# Mutations in an antibody Fv against a DUF2059 domain-containing protein

Target, a DUF2059 domain-containing protein from Bacteroidota: MKKSLLILSFCVLSLSANAQSTSKIQKINQLLELTGSGKMAIQMMDQMMGSLKISHSKTSEDFLKEFKKEVKAEDITNMIIPIYDKHYTESDIDQLIAFYNSPIGKKMISTMPQVMQESMIVGQNWAKQIIEKSQAKLKEKNNLEK

Starting Fv, with heavy (HC) and light (LC) chains each numbered sequentially: VH: EVQLVESGGGLVQPGGSLRLSCAASGFTFSSYSISWVRQAPGKGLEWVSVIFRSGSTYYADSVKGRFTISRHNSKNTLYLQMNSLRAEDTAVYYCARMPGNDKVWGQGTTVTVSS VL: DIVMTQSPSFLSASVGDRVTITCRASQGIFDDLAWYQQKPGKAPKLLIYAADLLESGVPSRFSGSGSGTEFTLTISSLQPEDFATYYCQQDFLPWNITFGQGTKLEIK

All structures and effects on binding are computational predictions, not measurements.

## HC Arg53Tyr/LC Asp52Glu

HC Arg53Tyr/LC Asp52Glu ranks lower than the starting design. Originally, HC Arg53 forms a salt bridge with target Glu33, hydrogen-bonds to Asn29 and lies against Glu74, while LC Asp52 pairs with target Lys68. Disturbing either charge pair could be costly, but the mutant cannot be placed reliably on the target.

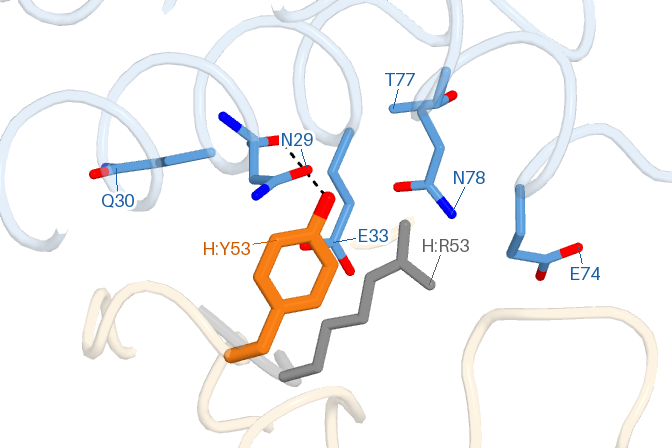
HC Arg53Tyr, with the old side chain gray, the new one orange, and target residues including Asn29, Glu33 and Glu74 blue. Dashes in these pictures mark polar contacts in a single prediction; some don't hold up in repeat predictions, and the text doesn't count them.

## LC Leu93Val

LC Leu93Val is predicted to bind worse than the starting design. The leucine rests against target Ser110. The shorter valine may fit there less well, though its contacts are too uncertain to tell.

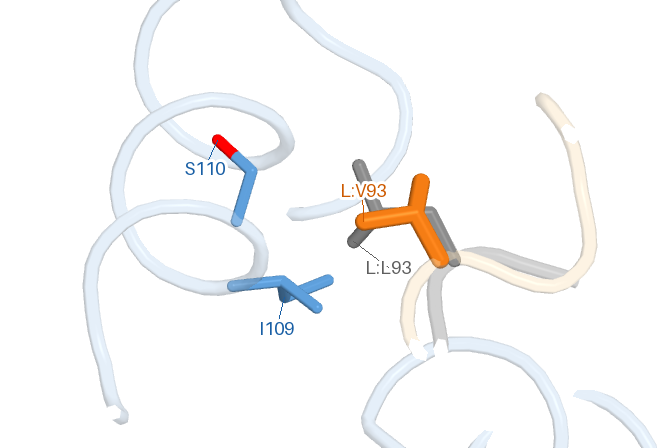
LC Leu93Val beside target Ile109 and Ser110.

## HC Asp102Lys/LC Leu93Met

HC Asp102Lys/LC Leu93Met is expected to be a weaker binder, so the starting design remains the best so far. HC Asp102 grazes target Lys72, which a lysine might repel, and the methionine replaces the leucine at target Ser110. Without a dependable pose, neither mutation can be singled out.

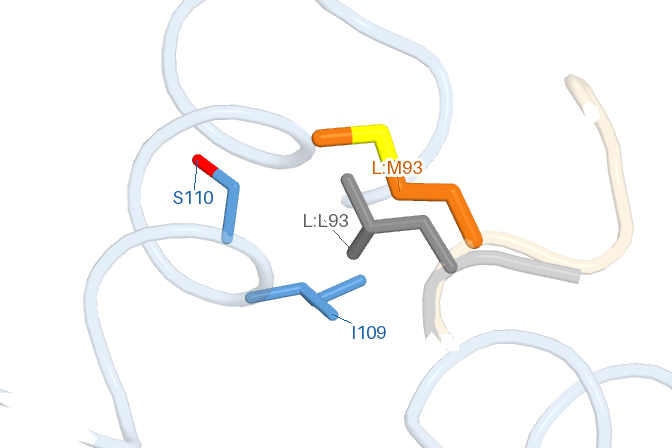
LC Leu93Met beside target Ile109 and Ser110.

## LC Pro94Asn

LC Pro94Asn is predicted to bind more tightly and becomes the best design so far. The proline only brushes target Glu33, and the asparagine has similarly faint contact with target Lys39 and Ala73, but the pose shifts. HC Tyr32 now meets target Lys72, and HC Ser33 hydrogen-bonds to target Glu74. HC Arg53 trades its bonds with target Asn29 and Glu33 for a salt bridge with Asp75, while HC Ser54 leaves target Gln30. Removing proline's backbone constraint may let the Fv settle differently.

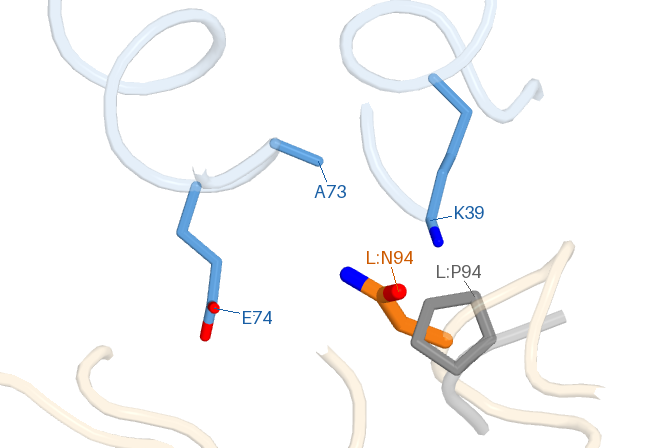
LC Pro94Asn near target Lys39, Ala73 and Glu74, with the old binder overlaid on the new pose.

## HC Arg53Tyr/LC Phe92Met

HC Arg53Tyr/LC Phe92Met ranks level with the best design so far and is not kept. The tyrosine stays against target Glu74 and replaces arginine's salt bridge to Asp75 with hydrogen bonds to Asp75, Asn78 and the nearby backbone, possibly an even trade. The methionine covers target Lys39, Met40 and Pro113 as the phenylalanine does. At target Lys72, a backbone hydrogen bond from HC Ser31 replaces contact with HC Tyr32.

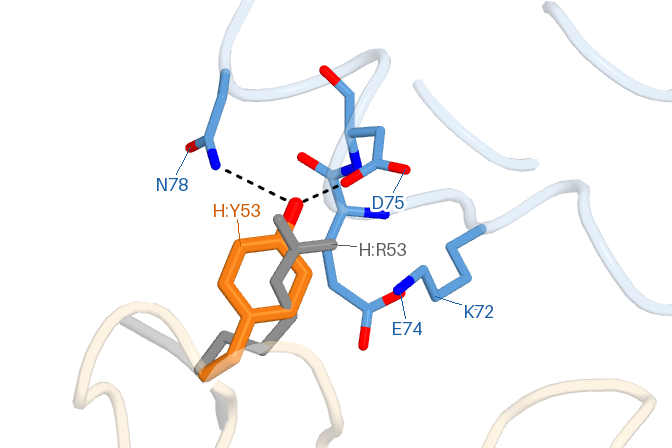
HC Arg53Tyr among target Lys72, Glu74, Asp75 and Asn78.

## LC Phe30Thr

LC Phe30Thr is predicted to destabilize the complex. The phenylalanine spans target Met40, Gln43, Pro113 and Met116, whereas threonine no longer reaches the methionines. LC Phe92 also loses touch with target Lys39. This largely nonpolar patch seems to need a bulky hydrophobic partner.

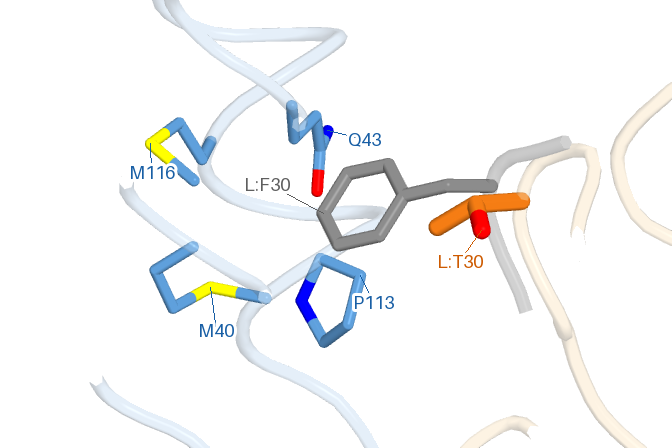
LC Phe30Thr with target Met40, Gln43, Pro113 and Met116.

## HC Tyr32Phe

HC Tyr32Phe leaves predicted binding about unchanged and is not carried forward. Either ring lies against target Lys72, suggesting that the hydroxyl adds little.

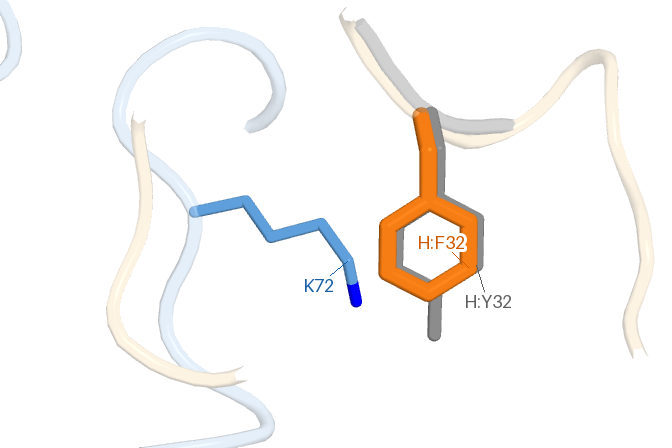
HC Tyr32Phe next to target Lys72.

## HC Tyr58Asn/Asp102Tyr

With HC Tyr58Asn/Asp102Tyr, the design ranks far lower. In the best design so far, HC Tyr58 hydrogen-bonds to target Glu33 and HC Asp102 forms a salt bridge with target Lys69. Lost reach at the first site or lost charge at the second could matter, but the mutant has no trustworthy pose.

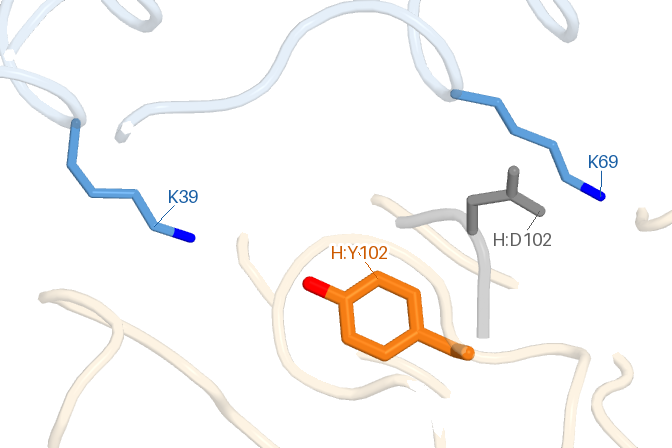
HC Asp102Tyr near target Lys39 and Lys69, overlaid on the earlier design's pose.

## HC Ile34Met/Phe52Trp

HC Ile34Met/Phe52Trp ranks about the same as the best design so far and is set aside. Neither residue at HC position 34 contacts the target consistently. At HC position 52, the aromatic contact moves from target Glu33 to Glu74, apparently without net benefit.

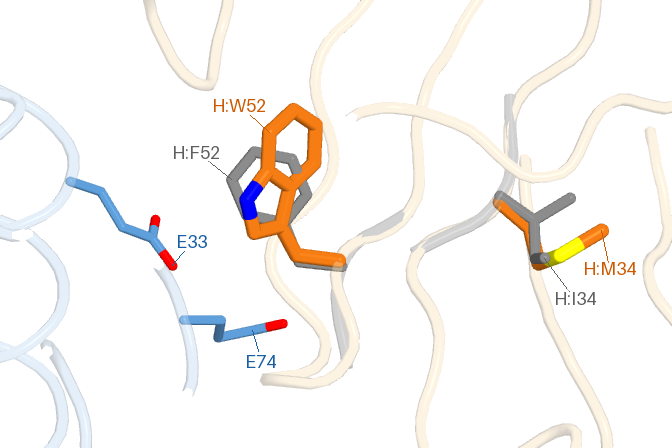
HC Ile34Met/Phe52Trp with target Glu33 and Glu74.

## HC Arg53His/LC Leu54Pro

HC Arg53His/LC Leu54Pro is predicted to bind more weakly. The histidine stays against target Glu74 and hydrogen-bonds to Asn78, but the salt bridge to Asp75 disappears. The proline touches target Lys65 without leucine's backbone hydrogen bond to it. Elsewhere, HC Tyr58 loses its bond to target Glu33, and LC Asp32 and Phe92 draw back from target Lys39. These losses seem to outweigh new contacts by HC Ser33 and Ser54.

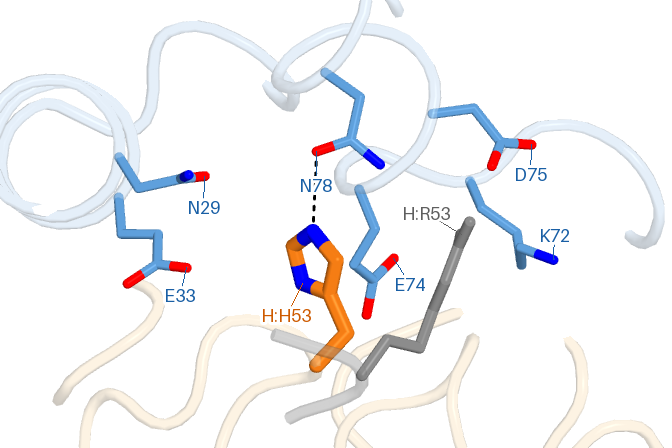
HC Arg53His with target residues including Glu74, Asp75 and Asn78.

## HC Ser33Asp/LC Leu53Ile

A much weaker binder is expected from HC Ser33Asp/LC Leu53Ile. HC Ser33 hydrogen-bonds to target Glu74, so aspartate may bring like charges together. LC Leu53 lies along target Leu64, Lys65 and Lys68, where isoleucine's different branching could fit poorly. Both explanations are tentative because the mutant's placement is unresolved.

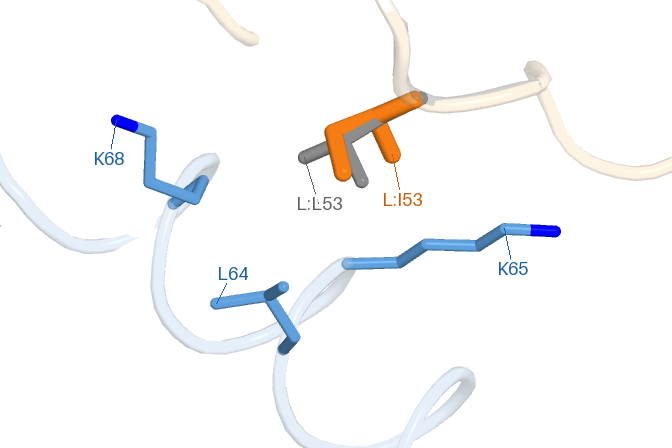
LC Leu53Ile near target Leu64, Lys65 and Lys68, overlaid on the earlier design's pose.

## HC Ser31Tyr/Gly100Ser

HC Ser31Tyr/Gly100Ser is predicted to stabilize the complex and joins LC Pro94Asn in the best design so far. Where HC Ser31 only skims target Lys72, the tyrosine leans on Glu74 and hydrogen-bonds to the side chain and backbone of Asp75. HC Gly100 has no consistent contact, whereas serine hydrogen-bonds to target Glu74. Hydroxyl donors plausibly suit this acidic patch, though their separate contributions are unknown.

The pose also shifts. HC Ser33 switches from target Glu74 to Glu33, and HC Tyr32 leaves target Lys72. HC Arg53 exchanges its salt bridge with target Asp75 for hydrogen bonds to Asn29 and Glu33.

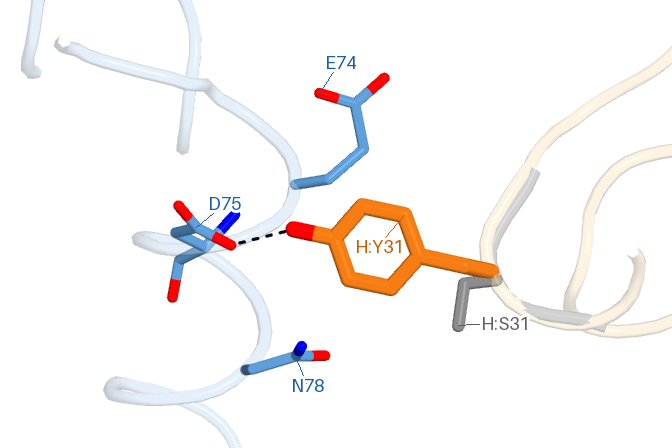
HC Ser31Tyr near target Glu74, Asp75 and Asn78, with the old binder overlaid on the new pose.

## LC Asp91Thr/Trp95Phe

LC Asp91Thr/Trp95Phe is predicted to bind far worse. The backbone of LC Asp91 hydrogen-bonds to target Lys39. LC Trp95 sits against target Leu34 and Lys106 and hydrogen-bonds to the Leu34 backbone. Phenylalanine's smaller ring and lack of an NH donor may contribute to the drop, but there is no reliable pose to check.

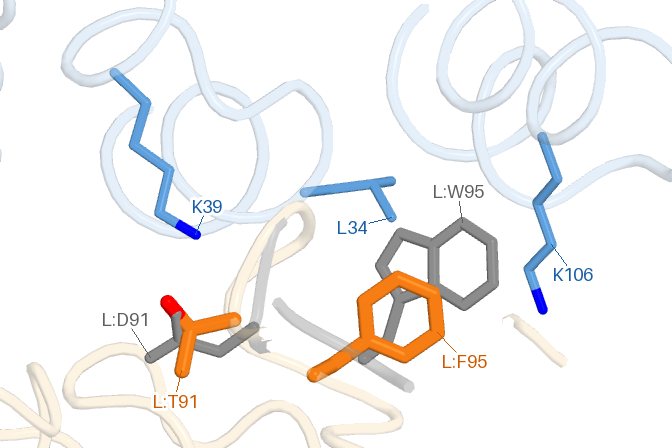
LC Asp91Thr/Trp95Phe near target Leu34, Lys39 and Lys106, overlaid on the earlier design's pose.

## HC Tyr31Lys/LC Gln27Asn

HC Tyr31Lys/LC Gln27Asn ranks far below the best design so far. Despite its complementary charge, lysine does not take over tyrosine's contacts with target Glu74 and Asp75. LC Gln27 hydrogen-bonds to the backbone of target Ser110, a residue the shorter asparagine hardly reaches. The pose shifts, and HC Ser33 and Arg53 lose hydrogen bonds to target Glu33. Either mutation could be responsible.

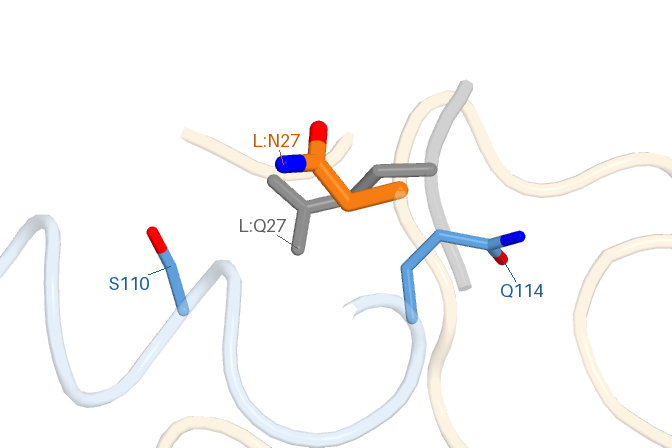
LC Gln27Asn beside target Ser110 and Gln114.

## LC Asp32Gln/Leu93Pro

LC Asp32Gln/Leu93Pro ranks higher and is carried forward. The aspartate scarcely contacts target Lys39, while glutamine lies against it and forms a hydrogen bond. Proline keeps leucine's contact with target Ser110 and adds Ile109. LC Phe92 moves from target Ser110 onto Lys39 and Ile109, and the HC Pro99 backbone hydrogen-bonds to target Lys39. Together, the mutations appear to give a closer fit here.

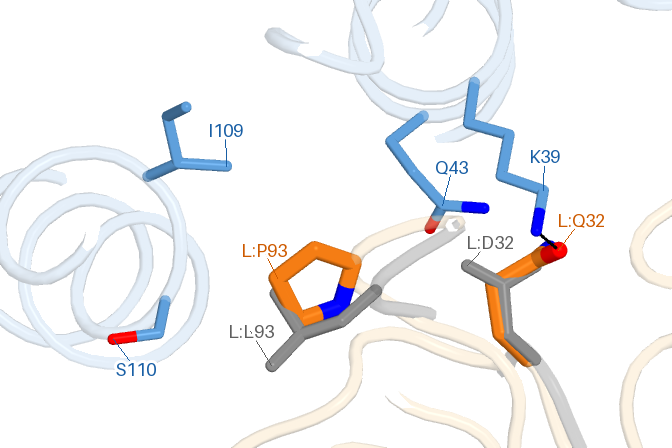
LC Asp32Gln/Leu93Pro with target Lys39, Gln43, Ile109 and Ser110.

## HC Tyr32Lys

Predicted binding is about the same with HC Tyr32Lys, which is not kept. Lysine turns a marginal contact with target Glu74 into a salt bridge, and HC Tyr31 engages target Asn78. These gains may be offset as HC Ser33 loses its bond to target Glu33 and HC Asp102 stops pressing against target Lys72.

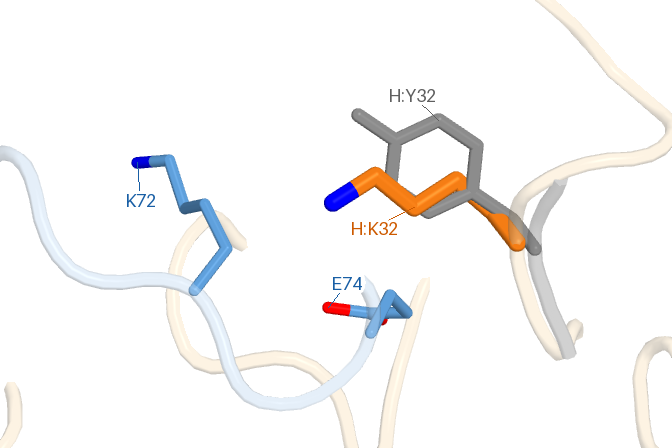
HC Tyr32Lys near target Lys72 and Glu74.

## LC Trp95Tyr

LC Trp95Tyr is predicted to destabilize the complex greatly. Tryptophan nestles against target Leu34, Lys106 and Ile109 and hydrogen-bonds to the Leu34 backbone, while tyrosine rests on Ser110 instead. Although LC Asn94 gains contact with target Ile109, HC contacts with target Asn29, Gln30 and Glu33 are lost. This single mutation suggests that the indole's size and donor geometry help anchor the wider interface.

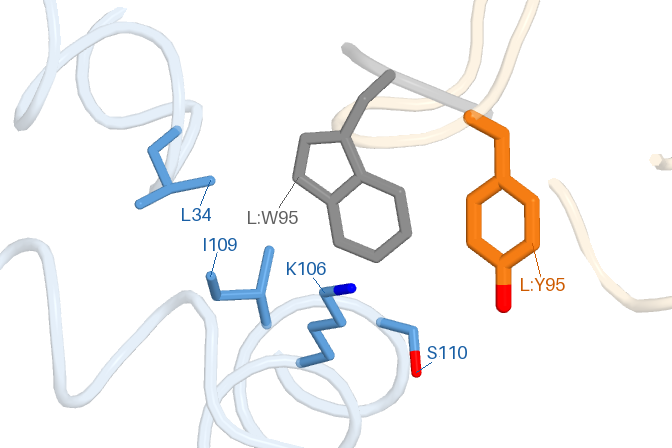
LC Trp95Tyr with target Leu34, Lys106, Ile109 and Ser110.

## The resulting design

The best design overall carries HC Ser31Tyr/Gly100Ser and LC Asp32Gln/Leu93Pro/Pro94Asn. It ranks far higher than the starting design, and its interface is predicted with moderate confidence.

Sequence: VH: EVQLVESGGGLVQPGGSLRLSCAASGFTFSYYSISWVRQAPGKGLEWVSVIFRSGSTYYADSVKGRFTISRHNSKNTLYLQMNSLRAEDTAVYYCARMPSNDKVWGQGTTVTVSS VL: DIVMTQSPSFLSASVGDRVTITCRASQGIFDQLAWYQQKPGKAPKLLIYAADLLESGVPSRFSGSGSGTEFTLTISSLQPEDFATYYCQQDFPNWNITFGQGTKLEIK

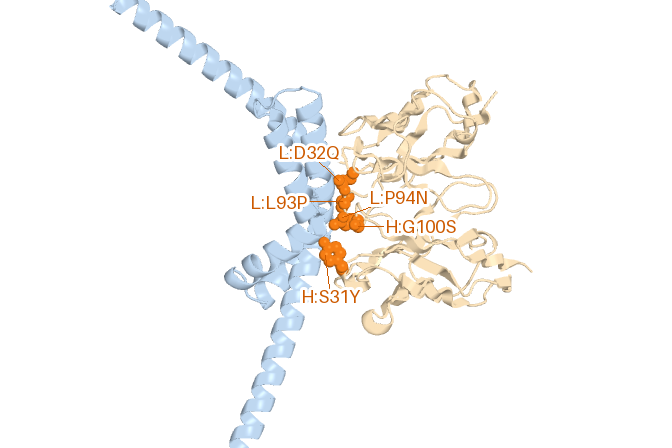
The whole complex, with the target pale blue, the binder pale orange and the mutated side chains as orange spheres.

## What the target wants from a binder

The predictions favor large aromatics on the target's nonpolar patches: LC Trp95 at target Leu34 and Ile109, and LC Phe30 at target Met40, Pro113 and Met116. Nearby, they favor asparagine over proline at LC position 94, and the combination of LC Gln32 and Pro93 around target Lys39 and Ile109.

At target Glu33, Glu74 and Asp75, they favor hydrogen-bond donors, supplied by HC Tyr31, Ser33, Arg53 and Ser100. Adding positive charge there brings no predicted gain in these designs. Acidic LC Asp52 and HC Asp102 complement target Lys68 and Lys72, respectively.

The clearest things to avoid are smaller side chains in place of LC Phe30 or Trp95, and valine at LC position 93. Introducing an acid at HC position 33, replacing HC Tyr31 or Asp102, and shortening LC Gln27 also look unfavorable, though each appears only alongside another mutation.